# Redesigning a nanobody against a YacL family protein

The target is a YacL family protein from Pseudoalteromonas, and the sequence used here may be a single domain of it.

Target sequence: MEYQFIRDPIAGLKVRISDEQALIARWLNEELDKSEVAELVARCHMMTKGQPAWVRLGNEIRFTLNADEALFEAHALFQEGDDISQYADDALELDDHGLVAGCGFEDFVALLMAWQAFIAGK

The binder is a nanobody (VHH) of 123 residues, starting from: QVQLQESGGGLVQAGGSLRLSCTASGRTSSINVMGWFRQAPGKDREFVAAIKWSGGLTDNAGSVKGRFTISRDNAKNTVYLQMNSLKPEDTAVYYCAAWEKIRVIEVDTVDYWGQGTQVTVSS

Backbone model:
């Protein structure tokens, strides 16, 4: 996963992540405050296999975490009449337009810890 | 302070339906997420469903997906759990939960609990 931390004079502290993971950057930039990042880092260190996934319902993005991966799903996937299960057949797939992103658990934890250090002024 | 009051529990035959309600009172403007957990005898309290107060994002536990629907009425400070196709394994005390901050949804992060309402599904 390729990402760049940015100190923007107007927009503040941001991360940019390319292509398929851009939704993860939006989540970090817009949905988590500093205390939430710290809490989530601590919870990641206690994650074990076989536990039920942890879910966070954000303003725009549903976040799901288990011991294998992190999944990010934008609100537009949950609008009335757009049940994605109806379109999961081989012949039909919804164009996600950046509405879904994900990464492996270890990549996610590394990213989250780096973000925590960056927003703390490191 | 936020207080949560559940209603709508009871006895129902397998395959039947119930609708639970949970009304919040007190400092309800501070609530960001509401939801339901359940606890069967001898088991840990487990997540059932949750809804983001603004925007309407939801999540349902895999065991109830497609059978239970969570919804909200913001004017009444009330969340509903519509439970269809009930099974004996759905028998539990159902607890309303509220979060003031957006957090990972689990027992340890809940800010306010209701007293619980019994749901019993007979075979």
């Amino acid at each position: 996963m390729e990402y760049q931390f940015i100190r923007d004079p107007i927009a503040g502290l941001k991360v940019r992540i390319s292509d398929e993971q851009a939704l993860i950057a939006r989540w970090l930039n817009e949905e988590l405050d500093k205390s939430e990042v710290a809490e989530l880092v601590a919870r990641c260190h206690m994650m074990t296999k076989g536990q039920p996934a942890w879910v966070r319902l954000g303003n725009e993005i549903r976040f799901t975490l288990n011991a294998d991966e992190a999944l990010f799903e934008a609100h537009a996937l949950f609008q009335e009449g757009d049940d994605i299960s109806q379109y999961a057949d081989d012949a039909l797939e919804l164009d996600d337009h950046g509405l879904v992103a994900g990464c492996g658990f270890e990549d996610f934890v590394a990213l989250l810890m780096a973000w925590q250090a960056f927003i703390a002024g490191k | 302070q936020v207080q949560l009051q559940e209603s709508g529990g009871g006895l129902v035959q397998a395959g039947g339906s119930l609708r639970l309600s949970c009304t919040a009172s007190g400092r309800t403007s501070s609530i960001n997420v509401m939801g339901w957990f359940r606890q069967a005898p001898g088991k840990d309290r487990e997540f059932v469903a949750a809804i983001k107060w603004s925007g309407g994002l939801t999540d349902n536990a895999g065991s109830v997906k497609g059978r239970f629907t969570i919804s909200r009425d913001n004017a009444k400070n009330t969340v509903y759990l519509q439970m269809n196709s009930l099974k004996p394994e759905d028998t539990a005390v159902y607890y309303c939960a509220a979060w003031e901050k957006i957090r990972v949804i689990e027992v340890d992060t809940v800010d306010y609990w209701g007293q619980g309402t019994q749901v019993t599904v007979s075979s």

The site on the target centres on a strand running from Trp54 to Leu57, the loop from Gly58 to Glu60, and the next strand with Ile61 and Arg62. Helices add Glu36, Glu39 and Arg43, as well as His75 and Phe78. The nanobody meets this surface mainly with its CDR2 and CDR3 loops. Residues are numbered sequentially along each chain, without an antibody numbering scheme.

Nothing here is measured in the lab: structures and binding outcomes are all computed predictions. Each step makes one or two replacements in the best design so far.

Step 1. The replacements are p.Ile105Val and p.Asp108Trp, both in CDR3. Binder Ile105 forms a backbone hydrogen bond with target Val55 and rests on target Leu57, while Asp108 grazes target Arg43. Predicted binding deteriorates, and the pair is dropped. The variant cannot be placed reliably on the target. A shorter side chain at 105 or a bulky ring in place of an acid at 108 could be responsible.

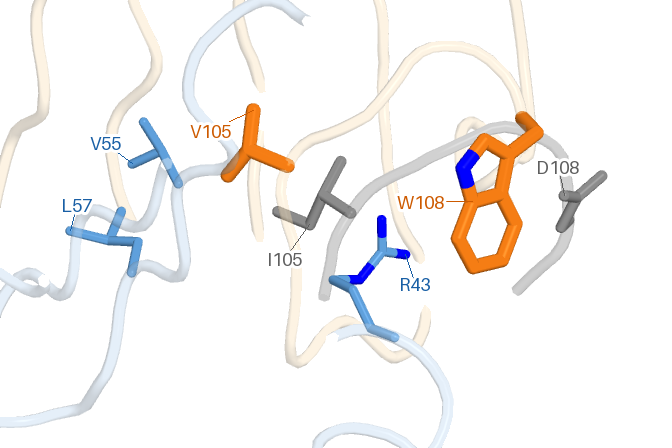
Binder replacements p.Ile105Val and p.Asp108Trp, with old side chains in gray, new ones in orange, and target Arg43, Val55 and Leu57 in blue. Dashes in these pictures mark polar contacts in a single prediction; the discussion ignores those that don't recur across predictions.

Step 2. In CDR3, p.Val104Gln is combined with p.Glu106Asn. Binder Val104 lies against target Arg43 and Trp54, and Glu106 forms a salt bridge with that arginine while touching the same tryptophan. Incorporating the pair is expected to reduce affinity, so it is left out. No dependable bound structure emerges. The amides may give up both a nonpolar contact and a charge attraction, though their effects cannot be separated.

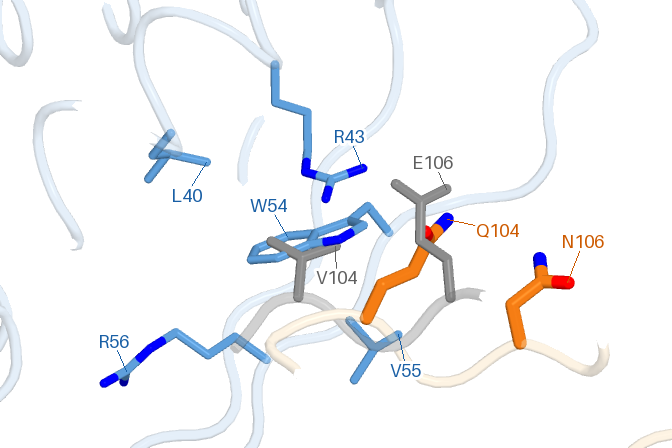
Binder p.Val104Gln and p.Glu106Asn near target Leu40, Arg43 and Trp54.

Step 3. This step evaluates p.Val107Glu, at a CDR3 position with no lasting target contact. The variant is predicted to bind more weakly than the best design so far and is set aside. Its placement is uncertain, and the contacts do not explain the loss.

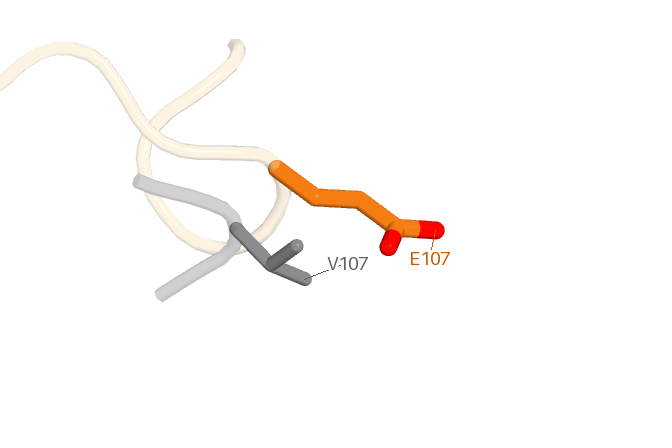
Binder p.Val107Glu, with no target residue close enough to be drawn.

Step 4. The replacement p.Ile105Phe puts an aromatic ring on the CDR3 residue that pairs with the backbone of target Val55 and touches target Leu57. Modelled binding deteriorates, and isoleucine stays. There is no trustworthy structure to inspect, but the ring may be too large to fit while the backbones remain paired.

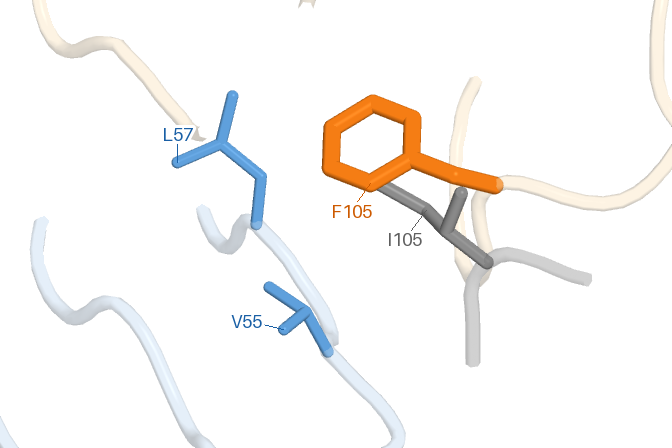
Binder p.Ile105Phe beside target Val55 and Leu57.

Step 5. In CDR2, p.Leu57Tyr changes a binder leucine that nestles among target Glu60, Ile61, His75 and Phe78. Incorporating tyrosine is predicted to reduce affinity, and it is not kept. Its contacts cannot be assigned with confidence. A rigid ring with a polar tip may fit this space less well than an aliphatic chain.

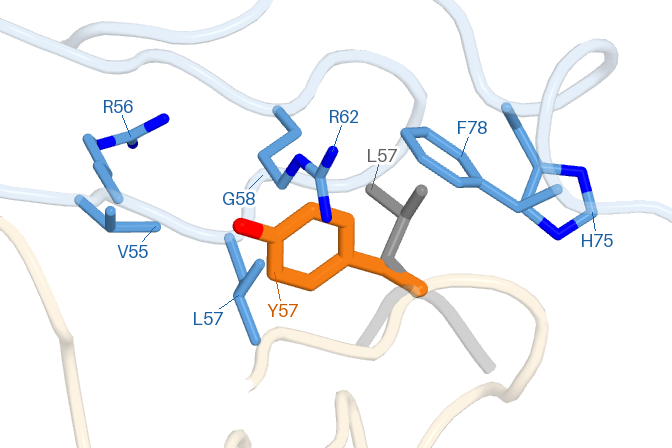
Binder p.Leu57Tyr laid onto the earlier design's pose, with target Leu57, Arg62, His75 and Phe78.

Step 6. Next come p.Val33Ile in CDR1 and p.Asp59Thr in CDR2. Binder Val33 only brushes target Leu57, and Asp59 sits against target Val55. This binder is computed to bind more weakly than the best design so far and is discarded. It has no well-defined position on the target. Either the extra carbon at 33 or the branch near the backbone at 59 might disturb the fit.

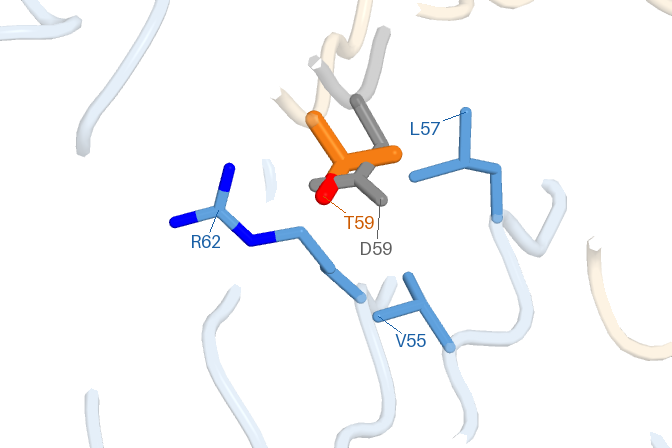
Binder p.Asp59Thr with target Val55, Leu57 and Arg62.

Step 7. The replacement p.Val104Asp introduces an acid where the CDR3 valine contacts target Arg43 and Trp54. Predicted binding deteriorates, so valine remains. No convincing complex is obtained. Although aspartate could in principle pair with the arginine, the result suggests that nonpolar contact matters more here, and burying a carboxylate is costly.

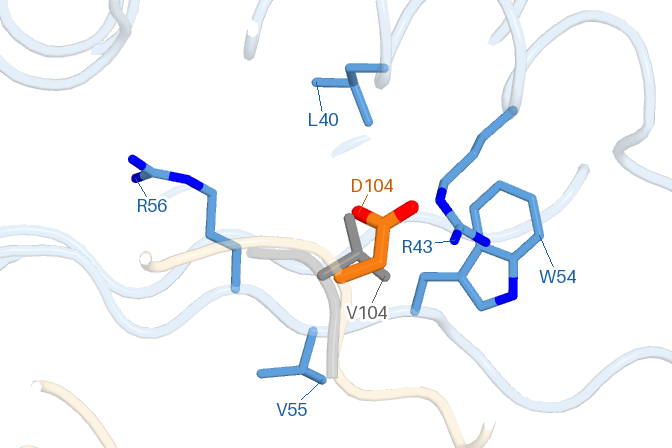
Binder p.Val104Asp superimposed on the earlier design's pose, near target Leu40, Arg43 and Trp54.

Step 8. Here p.Lys52Gly in CDR2 accompanies p.Lys101Phe in CDR3. Binder Lys52 lies along target Leu57 and Gly58, whereas Lys101 has no steady partner. Incorporating both is expected to reduce affinity, and the starting design is still the best design so far. The bound arrangement is unresolved. Glycine removes a contacting side chain and may loosen CDR2, while phenylalanine may be a poor match for nearby target acids.

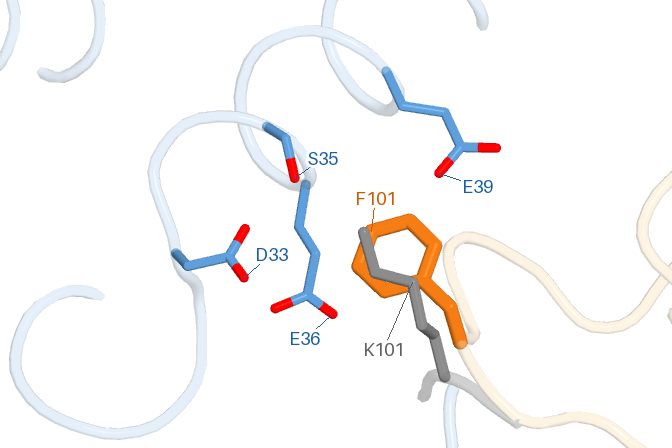
Binder p.Lys101Phe laid onto the earlier design's pose, with target Asp33, Ser35, Glu36 and Glu39.

Step 9. This step evaluates p.Leu57Met, at the CDR2 leucine that touches target Glu60, Ile61, His75 and Phe78. The variant is predicted to bind more strongly and becomes the best design so far. Methionine keeps target Ile61, His75 and Phe78, gives up Glu60, and reaches target Leu57 and Arg62. Elsewhere, binder Val33 settles against target Leu57, and binder Arg72 gains a salt bridge with target Glu80. A flexible, unbranched chain probably follows this surface better than leucine's fork or tyrosine's ring.

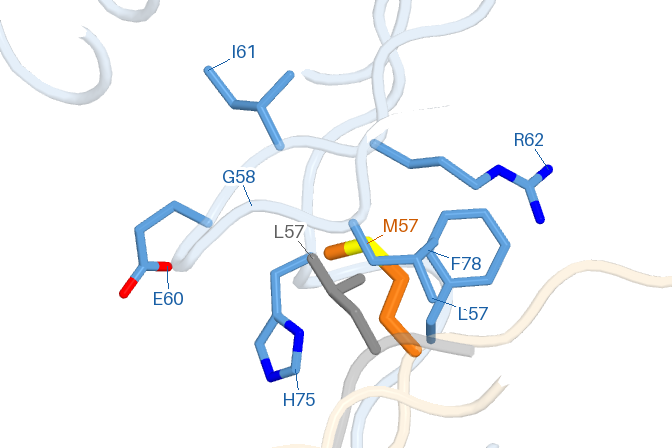
Binder p.Leu57Met among target Leu57, Ile61, Arg62, His75 and Phe78.

Step 10. In CDR2, p.Gly55Thr is paired with p.Met57Leu. Binder Gly55 now skims target His75, Phe78, Gln79 and Glu80, and Met57 contacts target Leu57, Ile61, Arg62, His75 and Phe78. Computed binding deteriorates sharply, and neither replacement is kept. The variant has no reliable placement. Returning to leucine undoes the previous gain, and a branched threonine may additionally crowd the target or strain the loop.

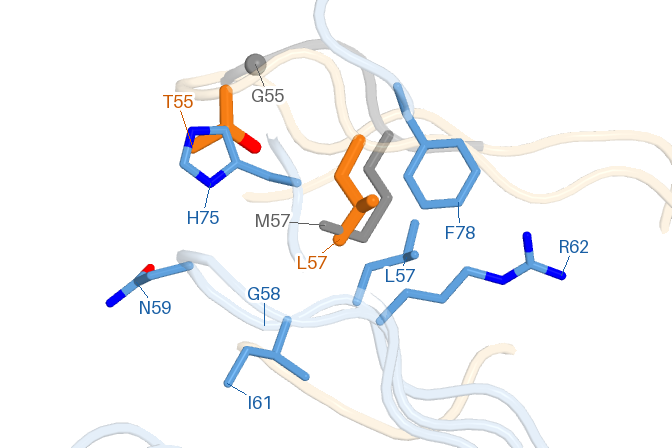
Binder p.Met57Leu and p.Gly55Thr with target Asn59, Ile61, His75 and Phe78.

Step 11. The CDR2 replacements p.Lys52Asn and p.Asp59Asn exchange charged residues for neutral amides. Binder Lys52 rests on target Leu57, and Asp59 on target Val55. Incorporating them is predicted to boost affinity, and both are carried forward. Binder Asn52 hydrogen bonds to the backbone of target Leu57 and Gly58, and to target Asn59. The binder's own Asn59 touches target Val55 and Leu57. Farther off, binder Lys101 gains a salt bridge with target Asp33 and a hydrogen bond to target Ser35, and binder Glu106 hydrogen bonds to target Trp54. The contacts that binder Val33 and Arg72 gained in step 9 are lost. A short amide seems well suited to the target loop's exposed backbone, but the credit belongs to the pair.

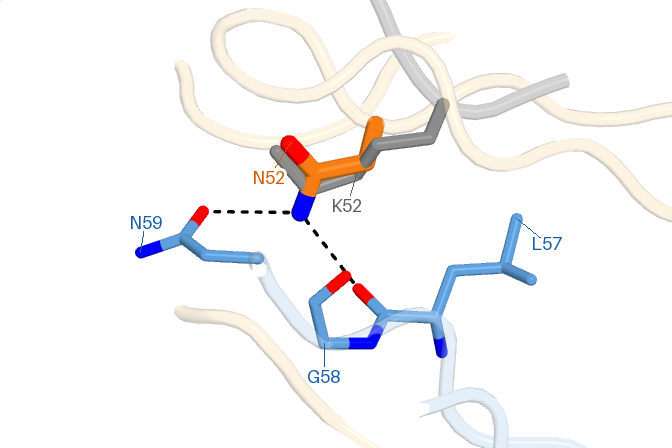
Binder p.Lys52Asn beside target Leu57, Gly58 and Asn59.

Step 12. This step tests p.Ile51Pro in CDR2 with p.Lys101Arg in CDR3. Binder Ile51 makes only glancing contact with target Leu57, while Lys101 bonds with target Asp33 and Ser35 and leans on Glu36. This binder is predicted to bind far more weakly than the best design so far and is dropped. No clear binding mode emerges. Since arginine keeps the positive charge, proline is the likelier cause: it removes a backbone hydrogen bond donor and may distort the start of CDR2.

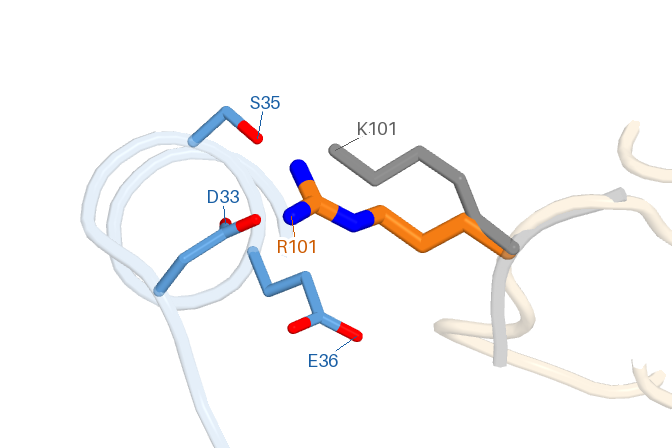
Binder p.Lys101Arg superimposed on the earlier design's pose, with target Asp33, Ser35 and Glu36.

Step 13. In CDR3, p.Arg103Tyr comes with p.Ile105Met. Binder Arg103 forms a salt bridge with target Glu39, though it also lies near the like charge of target Arg43. Binder Ile105 holds the backbone of target Val55 and touches target Leu57. Modelled binding deteriorates greatly, so both original residues stay. Tyrosine hardly reaches target Glu36, Glu39 and Leu40, and methionine simply rests on target Val55. The backbone bond shifts to binder Val104, which leaves target Arg43, and binder Lys101 loses target Asp33 and Ser35. CDR3 appears to have slipped along the target strand, which either replacement could cause.

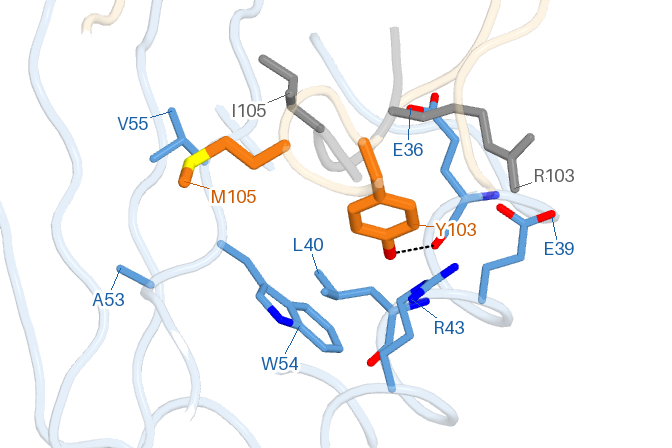
Binder p.Arg103Tyr and p.Ile105Met with target Glu36, Glu39, Leu40, Arg43 and Val55.

Step 14. Now p.Thr58Ala in CDR2 is combined with p.Lys101Arg in CDR3. Binder Thr58 hydrogen bonds through its backbone to target Arg62, and Lys101 engages target Asp33, Ser35 and Glu36. Incorporating the pair is expected to leave affinity about the same, and the best design so far is unchanged. Alanine keeps the backbone bond, which needs no particular side chain, while arginine finds no stable partner. This suggests that the Lys101 contacts contribute little, and it strengthens the suspicion of proline in step 12.

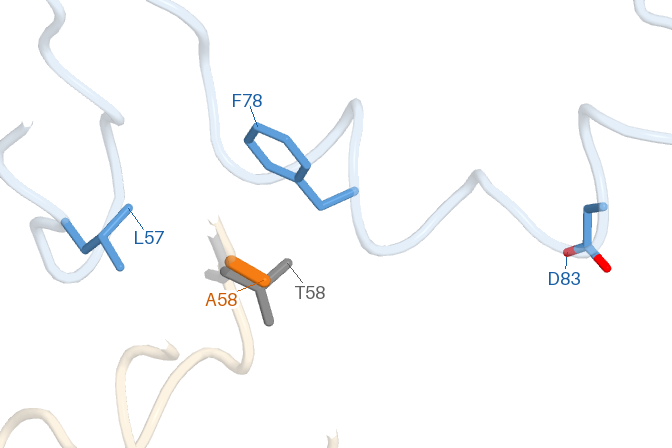
Binder p.Thr58Ala with target Leu57, Phe78 and Asp83.

Step 15. This step evaluates p.Val33Met in CDR1 and p.Val104Thr in CDR3. Binder Val33 lightly touches target Leu57, and Val104 presses against target Arg43 and Trp54. The variant is computed to bind far more weakly than the best design so far and is set aside. Methionine makes fuller contact with target Leu57, while threonine keeps Trp54 but loses Arg43. Binder Glu106 takes over from Asp108 as that arginine's salt bridge partner, and binder Asn59 gains a hydrogen bond to target Arg62. A cost from polarity at 104 would agree with steps 2 and 7, although methionine may share the blame.

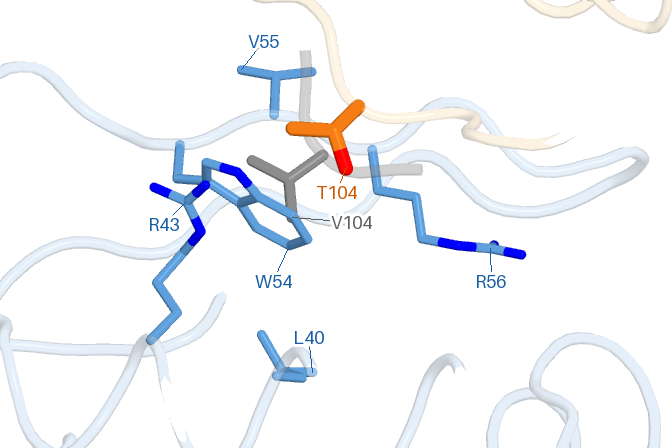
Binder p.Val104Thr near target Leu40, Arg43 and Trp54.

Step 16. The replacements are p.Gly55Ala in CDR2 and p.Glu106Asp in CDR3. Binder Gly55 makes a backbone hydrogen bond to target His75, and Glu106 both lies against and hydrogen bonds to target Trp54. Predicted binding improves, making this the best design so far. Alanine preserves the His75 bond and adds contact with target Asn59, while aspartate trades Trp54 for a salt bridge with target Arg43. A methyl group may fit where threonine seemed too large, and the shorter acid may line up better with the arginine. Neither is tested alone.

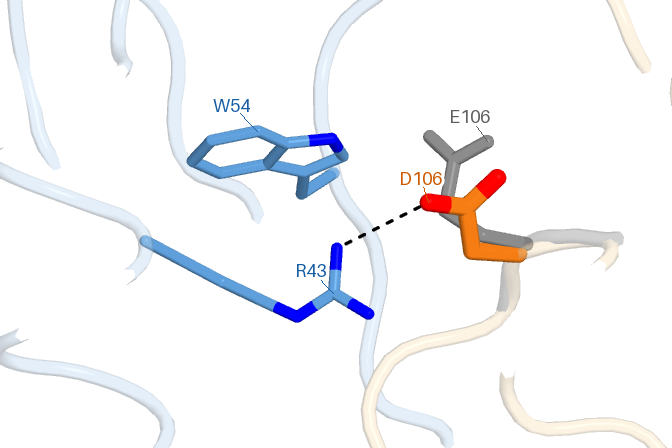
Binder p.Glu106Asp beside target Arg43 and Trp54.

Step 17. The replacement p.Val104Asp is tried in this updated CDR3, where the valine still sits against target Arg43 and Trp54. Incorporating it is predicted to reduce affinity steeply, and valine is retained. The complex cannot be modelled with confidence. Loss of nonpolar contact is again a likely reason, and repulsion from binder Asp106 and Asp108 may add to it.

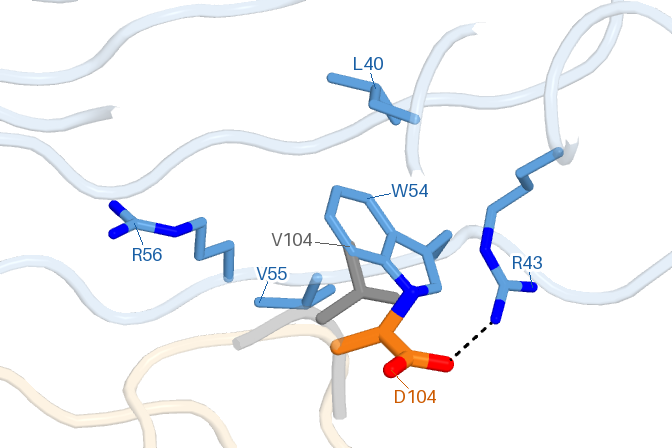
Binder p.Val104Asp with target Leu40, Arg43, Trp54, Val55 and Arg56.

Step 18. This step tests p.Met57Leu in CDR2 with p.Ile102Val in CDR3. Binder Met57 spans target Leu57, Glu60, Ile61, Arg62, His75 and Phe78, and Ile102 covers target Arg56 and Gly58. This binder is predicted to bind more weakly than the best design so far and is not adopted. Leucine no longer reaches target Leu57 or Glu60, and valine loses target Gly58. Both shorter side chains seem to leave surface uncovered, which for position 57 agrees with step 9.

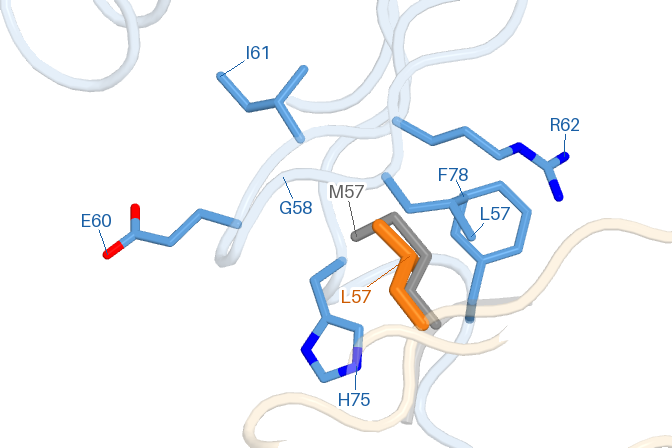
Binder p.Met57Leu among target Leu57, Glu60, Ile61, Arg62, His75 and Phe78.

The best design overall comes from step 16 and carries p.Lys52Asn, p.Gly55Ala, p.Leu57Met, p.Asp59Asn and p.Glu106Asp. It is predicted to bind far better than the starting nanobody, with moderate confidence in the modelled interface.

Final sequence: QVQLQESGGGLVQAGGSLRLSCTASGRTSSINVMGWFRQAPGKDREFVAAINWSAGMTNNAGSVKGRFTISRDNAKNTVYLQMNSLKPEDTAVYYCAAWEKIRVIDVDTVDYWGQGTQVTVSS

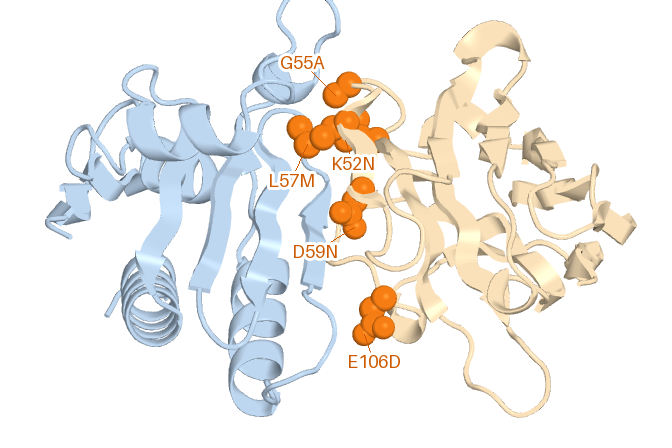
The whole final complex, with the target in pale blue, the binder in pale orange, and side chains that differ from the start as orange spheres.

In CDR2, the predictions favor a long, flexible, nonpolar side chain at binder position 57, reaching from target Leu57 and Ile61 to His75 and Phe78. Methionine there is the only gain traced to a single replacement. They also favor asparagines at binder positions 52 and 59, introduced together, with the first hydrogen bonding to the target loop. Binder Ser54 and a small Ala55 meet target Asn59, while the backbone at binder positions 55 and 58 bonds to target His75 and Arg62.

In CDR3, the predictions favor keeping nonpolar Ile102, Val104 and Ile105 along the target strand, with the backbone of Ile105 paired to target Val55. Complementary charges surround them: binder Arg103 faces target Glu39, and binder Asp106 and Asp108 face target Arg43. The salt bridge from binder Lys101 to target Asp33 appears more dispensable.

The clearest things to avoid in the binder, according to the predictions, are an acid at 104 or 107, tyrosine at 57 and phenylalanine at 105. Other polar residues at 104, proline at 51, threonine at 55 and tyrosine at 103 also look unfavorable, though each appears only alongside another replacement.